Q: The target is a TlpA family protein disulfide reductase from Bacteroidota, possibly one domain of it: MAYLFQAEDKFGNNFNLERFIGKVVFFDTWATWCGPCINHRPKVLKFAEKYRNNDEVEILLISVDSSKDKWLSFLDKENQEFGKNLFIENGMRTEFGDNYNIKSIPRYILIGKDGKIINSNINEPSLAVENEIENALREK

The starting minibinder is: MIYTKEEIIEKIREIYLEYQEELSEEIIESYIDALKFANLDDLEMFIDTLLVRMEEELSGEILEEIMKRLKEIHKLVRELIENQ

A model of the two together, with the target as the first chain:
Amino acid sequence: MAYLFQAEDKFGNNFNLERFIGKVVFFDTWATWCGPCINHRPKVLKFAEKYRNNDEVEILLISVDSSKDKWLSFLDKENQEFGKNLFIENGMRTEFGDNYNIKSIPRYILIGKDGKIINSNINEPSLAVENEIENALREK
Amino acid sequence: MIYTKEEIIEKIREIYLEYQEELSEEIIESYIDALKFANLDDLEMFIDTLLVRMEEELSGEILEEIMKRLKEIHKLVRELIENQ
């Protein structure tokens, strides 16, 4: 079973990964100080847009910045609503980072409907990743 | 001596310039320049992630020398944080 982390959204609401059990979850671990993360972000947002109307898939965009204000300012400038933007303050140095063994970012993880990790270090969004999501959607 | 954030960032840049042939194109100088606007905690985390990436990409004496220098730079960041 994947570690059931808590995170907050840009409005201060708390979410636990447990709420997404029953869905295929793809999450992107990133930060505003991470150049490669920022370079990947347009592709990740397009990926999130593709699945925006699929109730069986959640695309989580998890910032591990130490500053909530920098994260929020980044989101304001980006002005995009696709995917679920979440925040774990200094997340690489928390139980989140420890349980997922996140030592560097960007880091993408795919979790199946049963809450188990399918791939703990999946590639950035691509046709291959889309196929893995579609395969996970077919499993029970 | 207490180094400024900008001096610390330049020390990181010096490593890339000195080991330019050994380092991959994935380590882009523009990412280093963007650190000018990061706070000190994020700069520390950047160095930690860079240490991991160097272990993944390099080996031998080059890796040992780069790791030693990055750990010294990490110490400089901690000293700067403690003197805030």

A: Every structure and outcome here is computed rather than measured.

Q: What does D42P do in the binder's third helix?

A: Predicted affinity falls sharply. D42 hydrogen-bonds to the target's W33 and S66, and the mutant has no reliable placement. Proline cannot make those side-chain bonds and may also distort the helix.

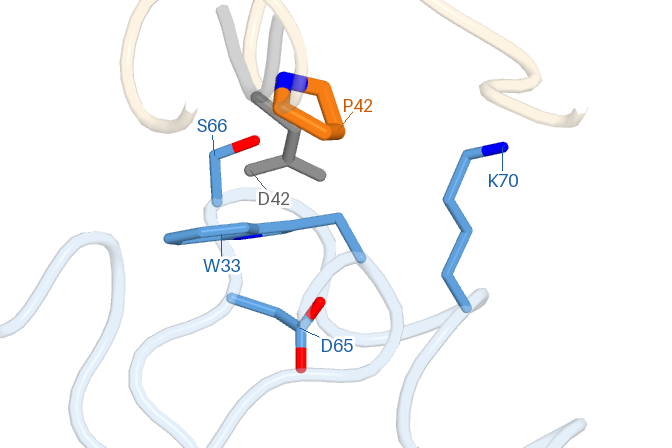
D42P overlaid on the earlier pose near target W33, D65, S66 and K70, with the old side chain gray, the new orange and target residues blue. These views use one predicted model apiece and draw its polar contacts as dashes; some don't hold up in repeat predictions, and the text doesn't count them.

Q: And T49N, further along that helix?

A: It is strongly favored by the calculation and becomes the reference, the design that later mutants build on. Threonine rests against the target's W33, M92 and S104. Asparagine gives up M92, keeps the other two and hydrogen-bonds to the backbone of target I105. Its longer reach and amide group probably suit that exposed backbone.

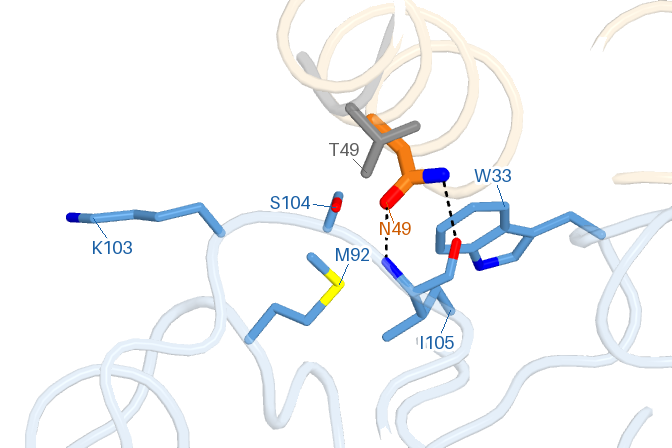
T49N among target W33, M92, S104 and I105.

Q: What about E44D+D48Y+N49I?

A: Predicted affinity is lower. Binder position 44 keeps its salt bridge to target R93, but tyrosine at 48 loses its own and only grazes target K103. Isoleucine at 49 recovers packing against target M92 while surrendering the I105 backbone bond. Either polar loss could be responsible.

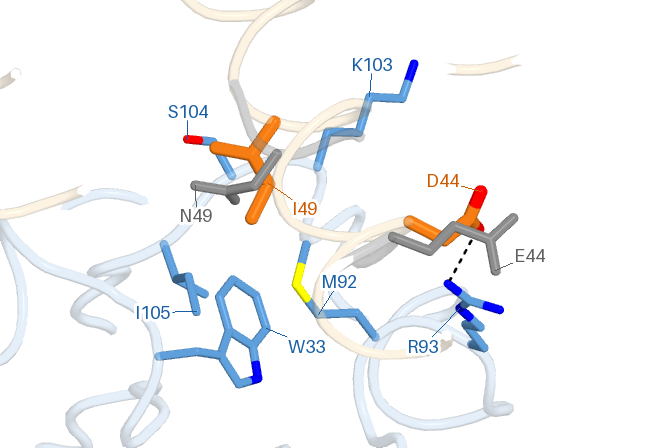
N49I and E44D with target W33, M92, R93 and I105.

Q: How does E26A+Y31V+N49L fare?

A: This mutant is far less likely to bind, by the model, and finds no dependable pose. In the reference, E26 and Y31 only brush the target's P36 and G35, respectively. Leucine cannot supply N49's hydrogen bond, which makes it a suspect, though the swaps cannot be separated.

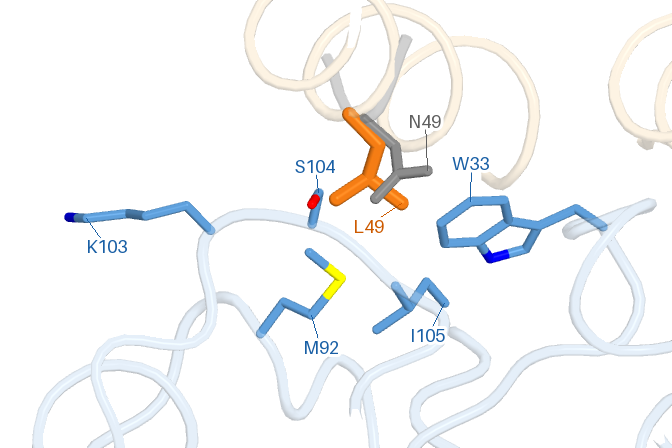
N49L overlaid on the earlier pose near target W33, S104 and I105.

Q: What comes of E29N+Y31F+L35M, all in the second helix?

A: The combination is computed to be unfavorable. The original residues lightly touch the target's W33, G35 and N39; afterward, only position 29 still does, at N39. Binder D42 gains a salt bridge to target K70, but loses its hydrogen bond to W33, and binder F46 stops packing there. These peripheral swaps may shift how the binder sits.

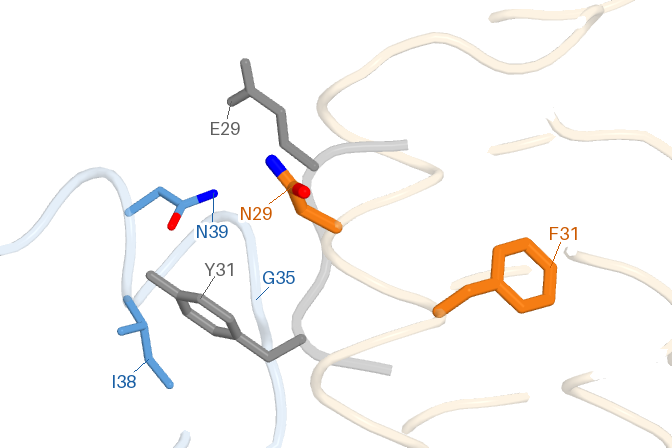
E29N and Y31F beside target G35, I38 and N39.

Q: And A38V+D42Y?

A: Predicted affinity drops steeply, leaving the pose uncertain. Binder A38 lies in the loop between the second and third helices, just grazing target K70. Both swaps add bulk, and tyrosine removes the carboxylate that bonds to the target's W33 and S66. Crowding or lost bonds could explain the result.

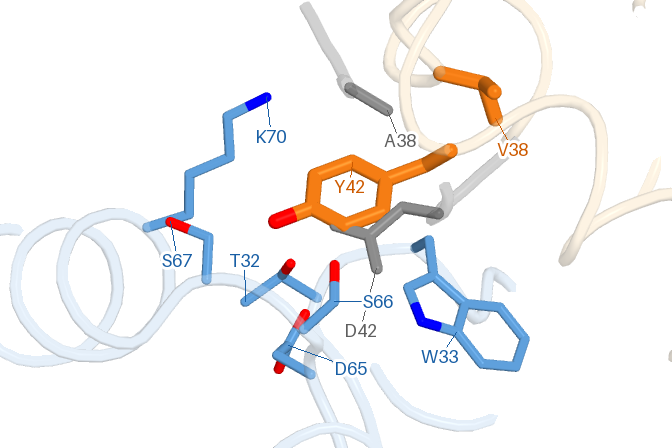
D42Y and A38V near target W33, S66 and K70.

Q: What happens with E29S+N49Y?

A: The calculation strongly disfavors it and settles on no clear complex. Binder E29 has only glancing contacts with the target's G35 and N39. A tyrosine ring may be too large for N49's place between target W33 and S104, but that swap is not tested alone.

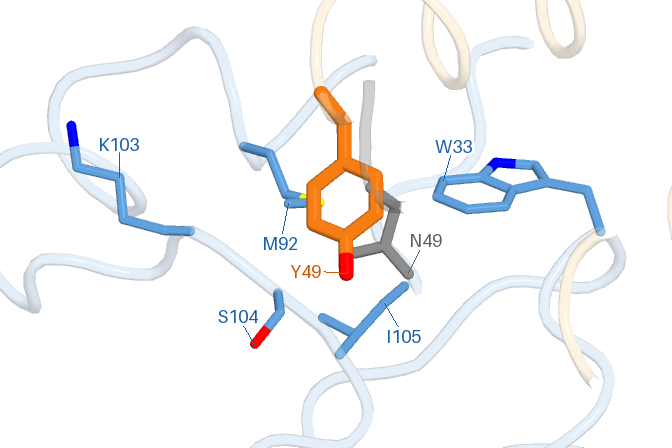
N49Y with target W33, S104 and I105.

Q: What does M45E do in the third helix?

A: Predicted affinity is much lower, with no trustworthy pose. Methionine nestles against the target's W33, M92 and R93. Although that arginine could attract glutamate, placing a charge against tryptophan and methionine probably costs more than it returns.

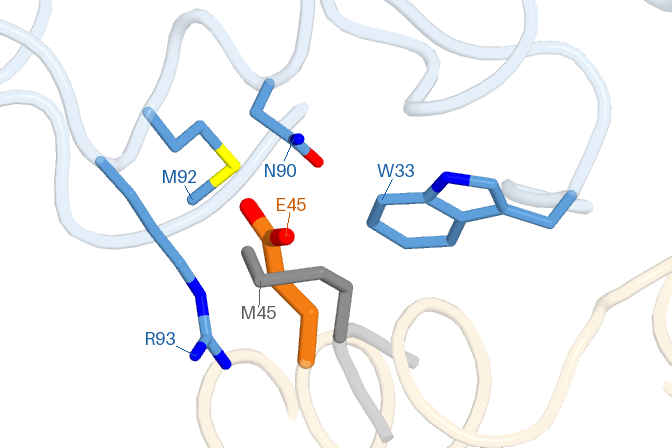
M45E among target W33, M92 and R93.

Q: And M45W+V52E?

A: This pair is computed to be highly unfavorable, and its placement is unresolved. Rigid tryptophan may not fit where flexible methionine does. Meanwhile, glutamate puts a charge where valine packs against the target's K103 and S104. Either swap could be at fault.

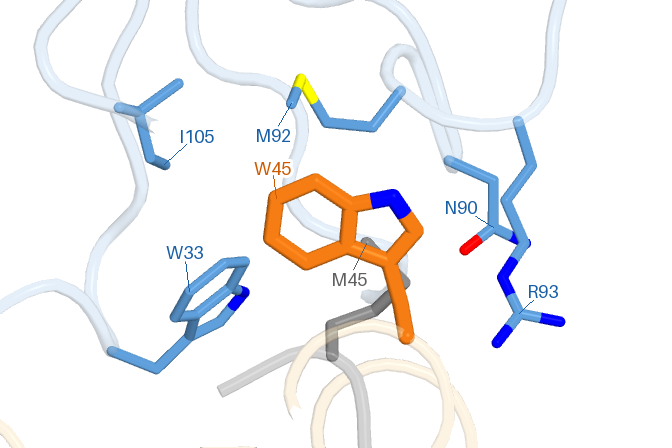
M45W near target W33, M92, R93 and I105.

Q: What about E26Y+N39K+N49D?

A: Predicted affinity falls a long way, and no convincing pose emerges. Binder E26 scarcely meets target P36, while binder N39 hydrogen-bonds to target S66. Lysine there might repel the nearby target K70. Aspartate at 49 keeps asparagine's shape but cannot donate a hydrogen bond to a backbone carbonyl. Neither explanation is tested separately.

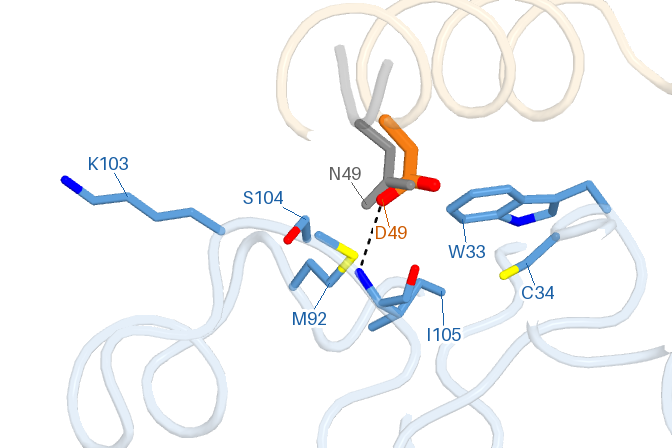
N49D beside target W33, S104 and I105.

Q: How does F46Q fare in the third helix?

A: It is disfavored by the calculation. Glutamine still packs against target W33, as phenylalanine does, and adds a hydrogen bond to its backbone. However, binder N39 loses its bond to target S66, and binder D42 trades bonds to W33 and the S66 backbone for a salt bridge to target K70. The aromatic ring probably seats the binder against tryptophan better.

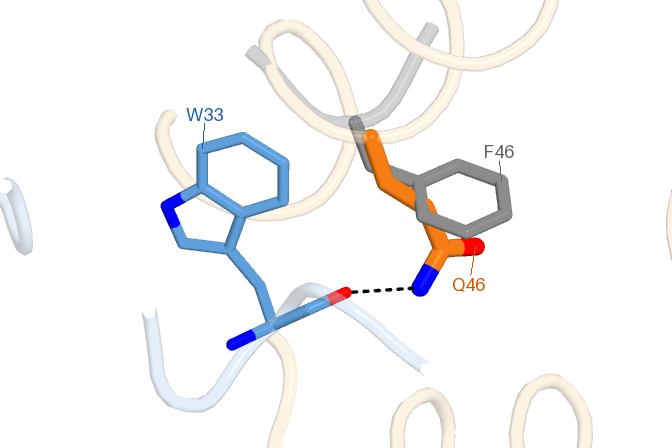
F46Q against target W33.

Q: What about N39D+L76I?

A: Predicted affinity rises, making this mutant the reference. Binder position 39 exchanges a hydrogen bond to target S66 for a salt bridge to target K70. Binder D42 also pairs with K70, while losing its bonds to W33 and the S66 backbone, and binder F37 loses its backbone bond to K70. Position 76, in the fourth helix, makes no lasting target contact with either residue. Charge pairing is the likelier cause, though unproven.

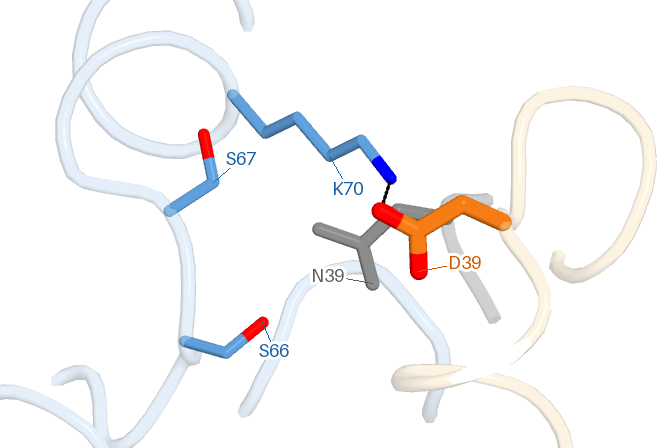
N39D near target S66, S67 and K70.

Q: And E21K+A34L+R53K?

A: The mutant is more likely to bind, by the model, and is the new reference. In the second helix, alanine at 34 only skims the target, whereas leucine packs against its W33 and I38, plausibly filling a hydrophobic gap. Lysine at 53 keeps arginine's contact with target S104 and adds a bond to the I105 backbone. Loop position 21 has no steady target contact either way.

Elsewhere, binder Y31 replaces S30 in bonding to target N39. Binder F37 and D39 bond to target K70 and S66, respectively, while D42 loses its salt bridge. No single swap can claim the gain.

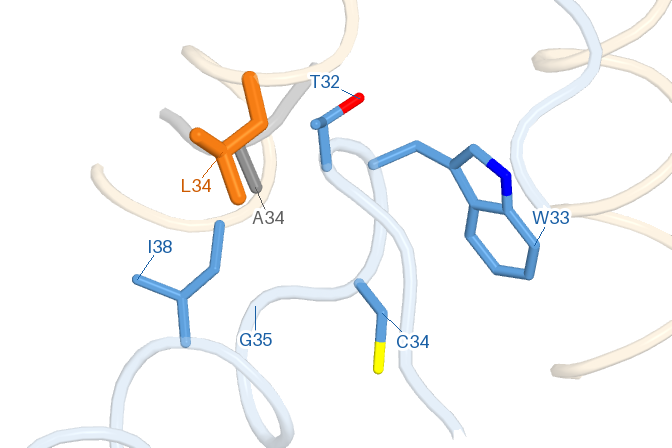
A34L beside target W33, G35 and I38.

Q: What does A38D do in the loop?

A: It is strongly disfavored by the calculation. Like alanine, aspartate merely grazes target K70 and forms no salt bridge. Binder D42 does gain one, among a few new contacts, but binder Y31 loses its hold on the target's G35, P36 and N39. A larger, charged residue may disturb the loop and displace the second helix.

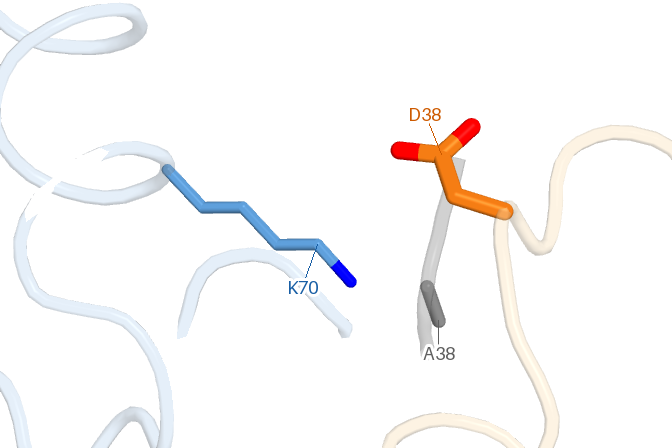
A38D near target K70.

Q: And L34Y?

A: Predicted affinity is lower. Tyrosine keeps contact with target I38 but packs against G35 instead of W33. Hydrogen bonds also vanish from binder Y31, D39 and K53 to target N39, S66 and I105, respectively. The larger ring seems to fit less well than leucine, nudging the interface out of position.

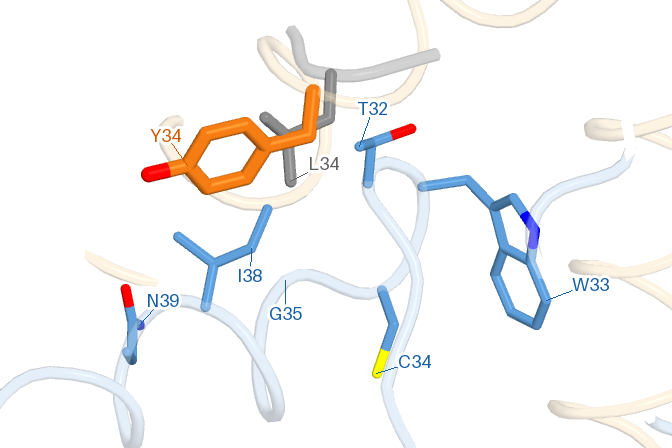
L34Y among target W33, G35, I38 and N39.

Q: What about E56A in the third helix?

A: Predicted affinity is essentially unchanged, so the reference stays. Glutamate only brushes target S104, and alanine makes no regular contact, suggesting that this side chain contributes little.

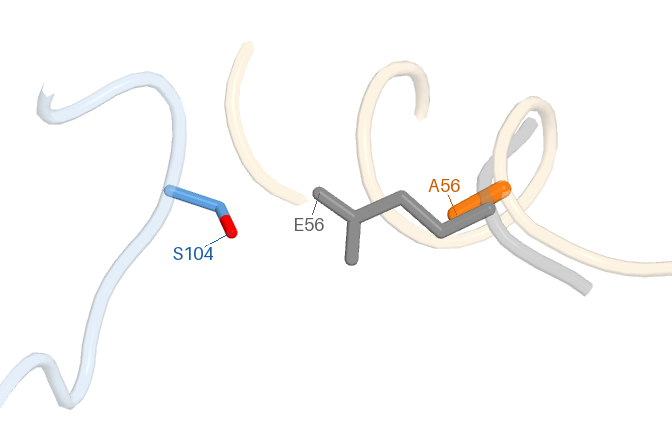
E56A near target S104.

Q: Which design comes out best?

A: The one carrying E21K+A34L+N39D+T49N+R53K+L76I. Its modelled interface is confident, and its predicted affinity is far higher than at the start.

Its sequence is: MIYTKEEIIEKIREIYLEYQKELSEEIIESYIDLLKFADLDDLEMFIDNLLVKMEEELSGEILEEIMKRLKEIHKIVRELIENQ

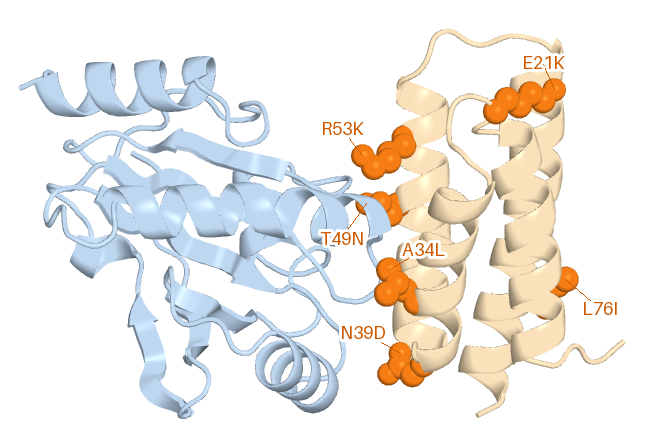
The final complex, with the target pale blue, the binder pale orange and side chains changed from the start as orange spheres.

Q: What does this target want from a binder?

A: The predictions favor hydrophobic packing around target W33, from leucine at binder position 34, methionine at 45 and phenylalanine at 46. They favor asparagine at 49, bonding to the target's I105 backbone, the clearest gain from a single swap. Nearby, binder V52 and K53 pack against target S104, and K53 also bonds to I105.

Acidic residues flank this core: binder D39 and D42 engage the target's S66 and K70 region, while E44 and D48 pair with target R93. Binder Y31 covers target G35 and P36 and bonds to N39. Several of these preferences rest only on combined swaps.

The predictions argue against proline at 42, glutamate at 45, aspartate in place of the small alanine at 38, glutamine at 46 and tyrosine at 34. Every mutant replacing N49 is also disfavored, though each carries other swaps. An extra hydrogen bond or salt bridge appears to help only when the surrounding fit holds.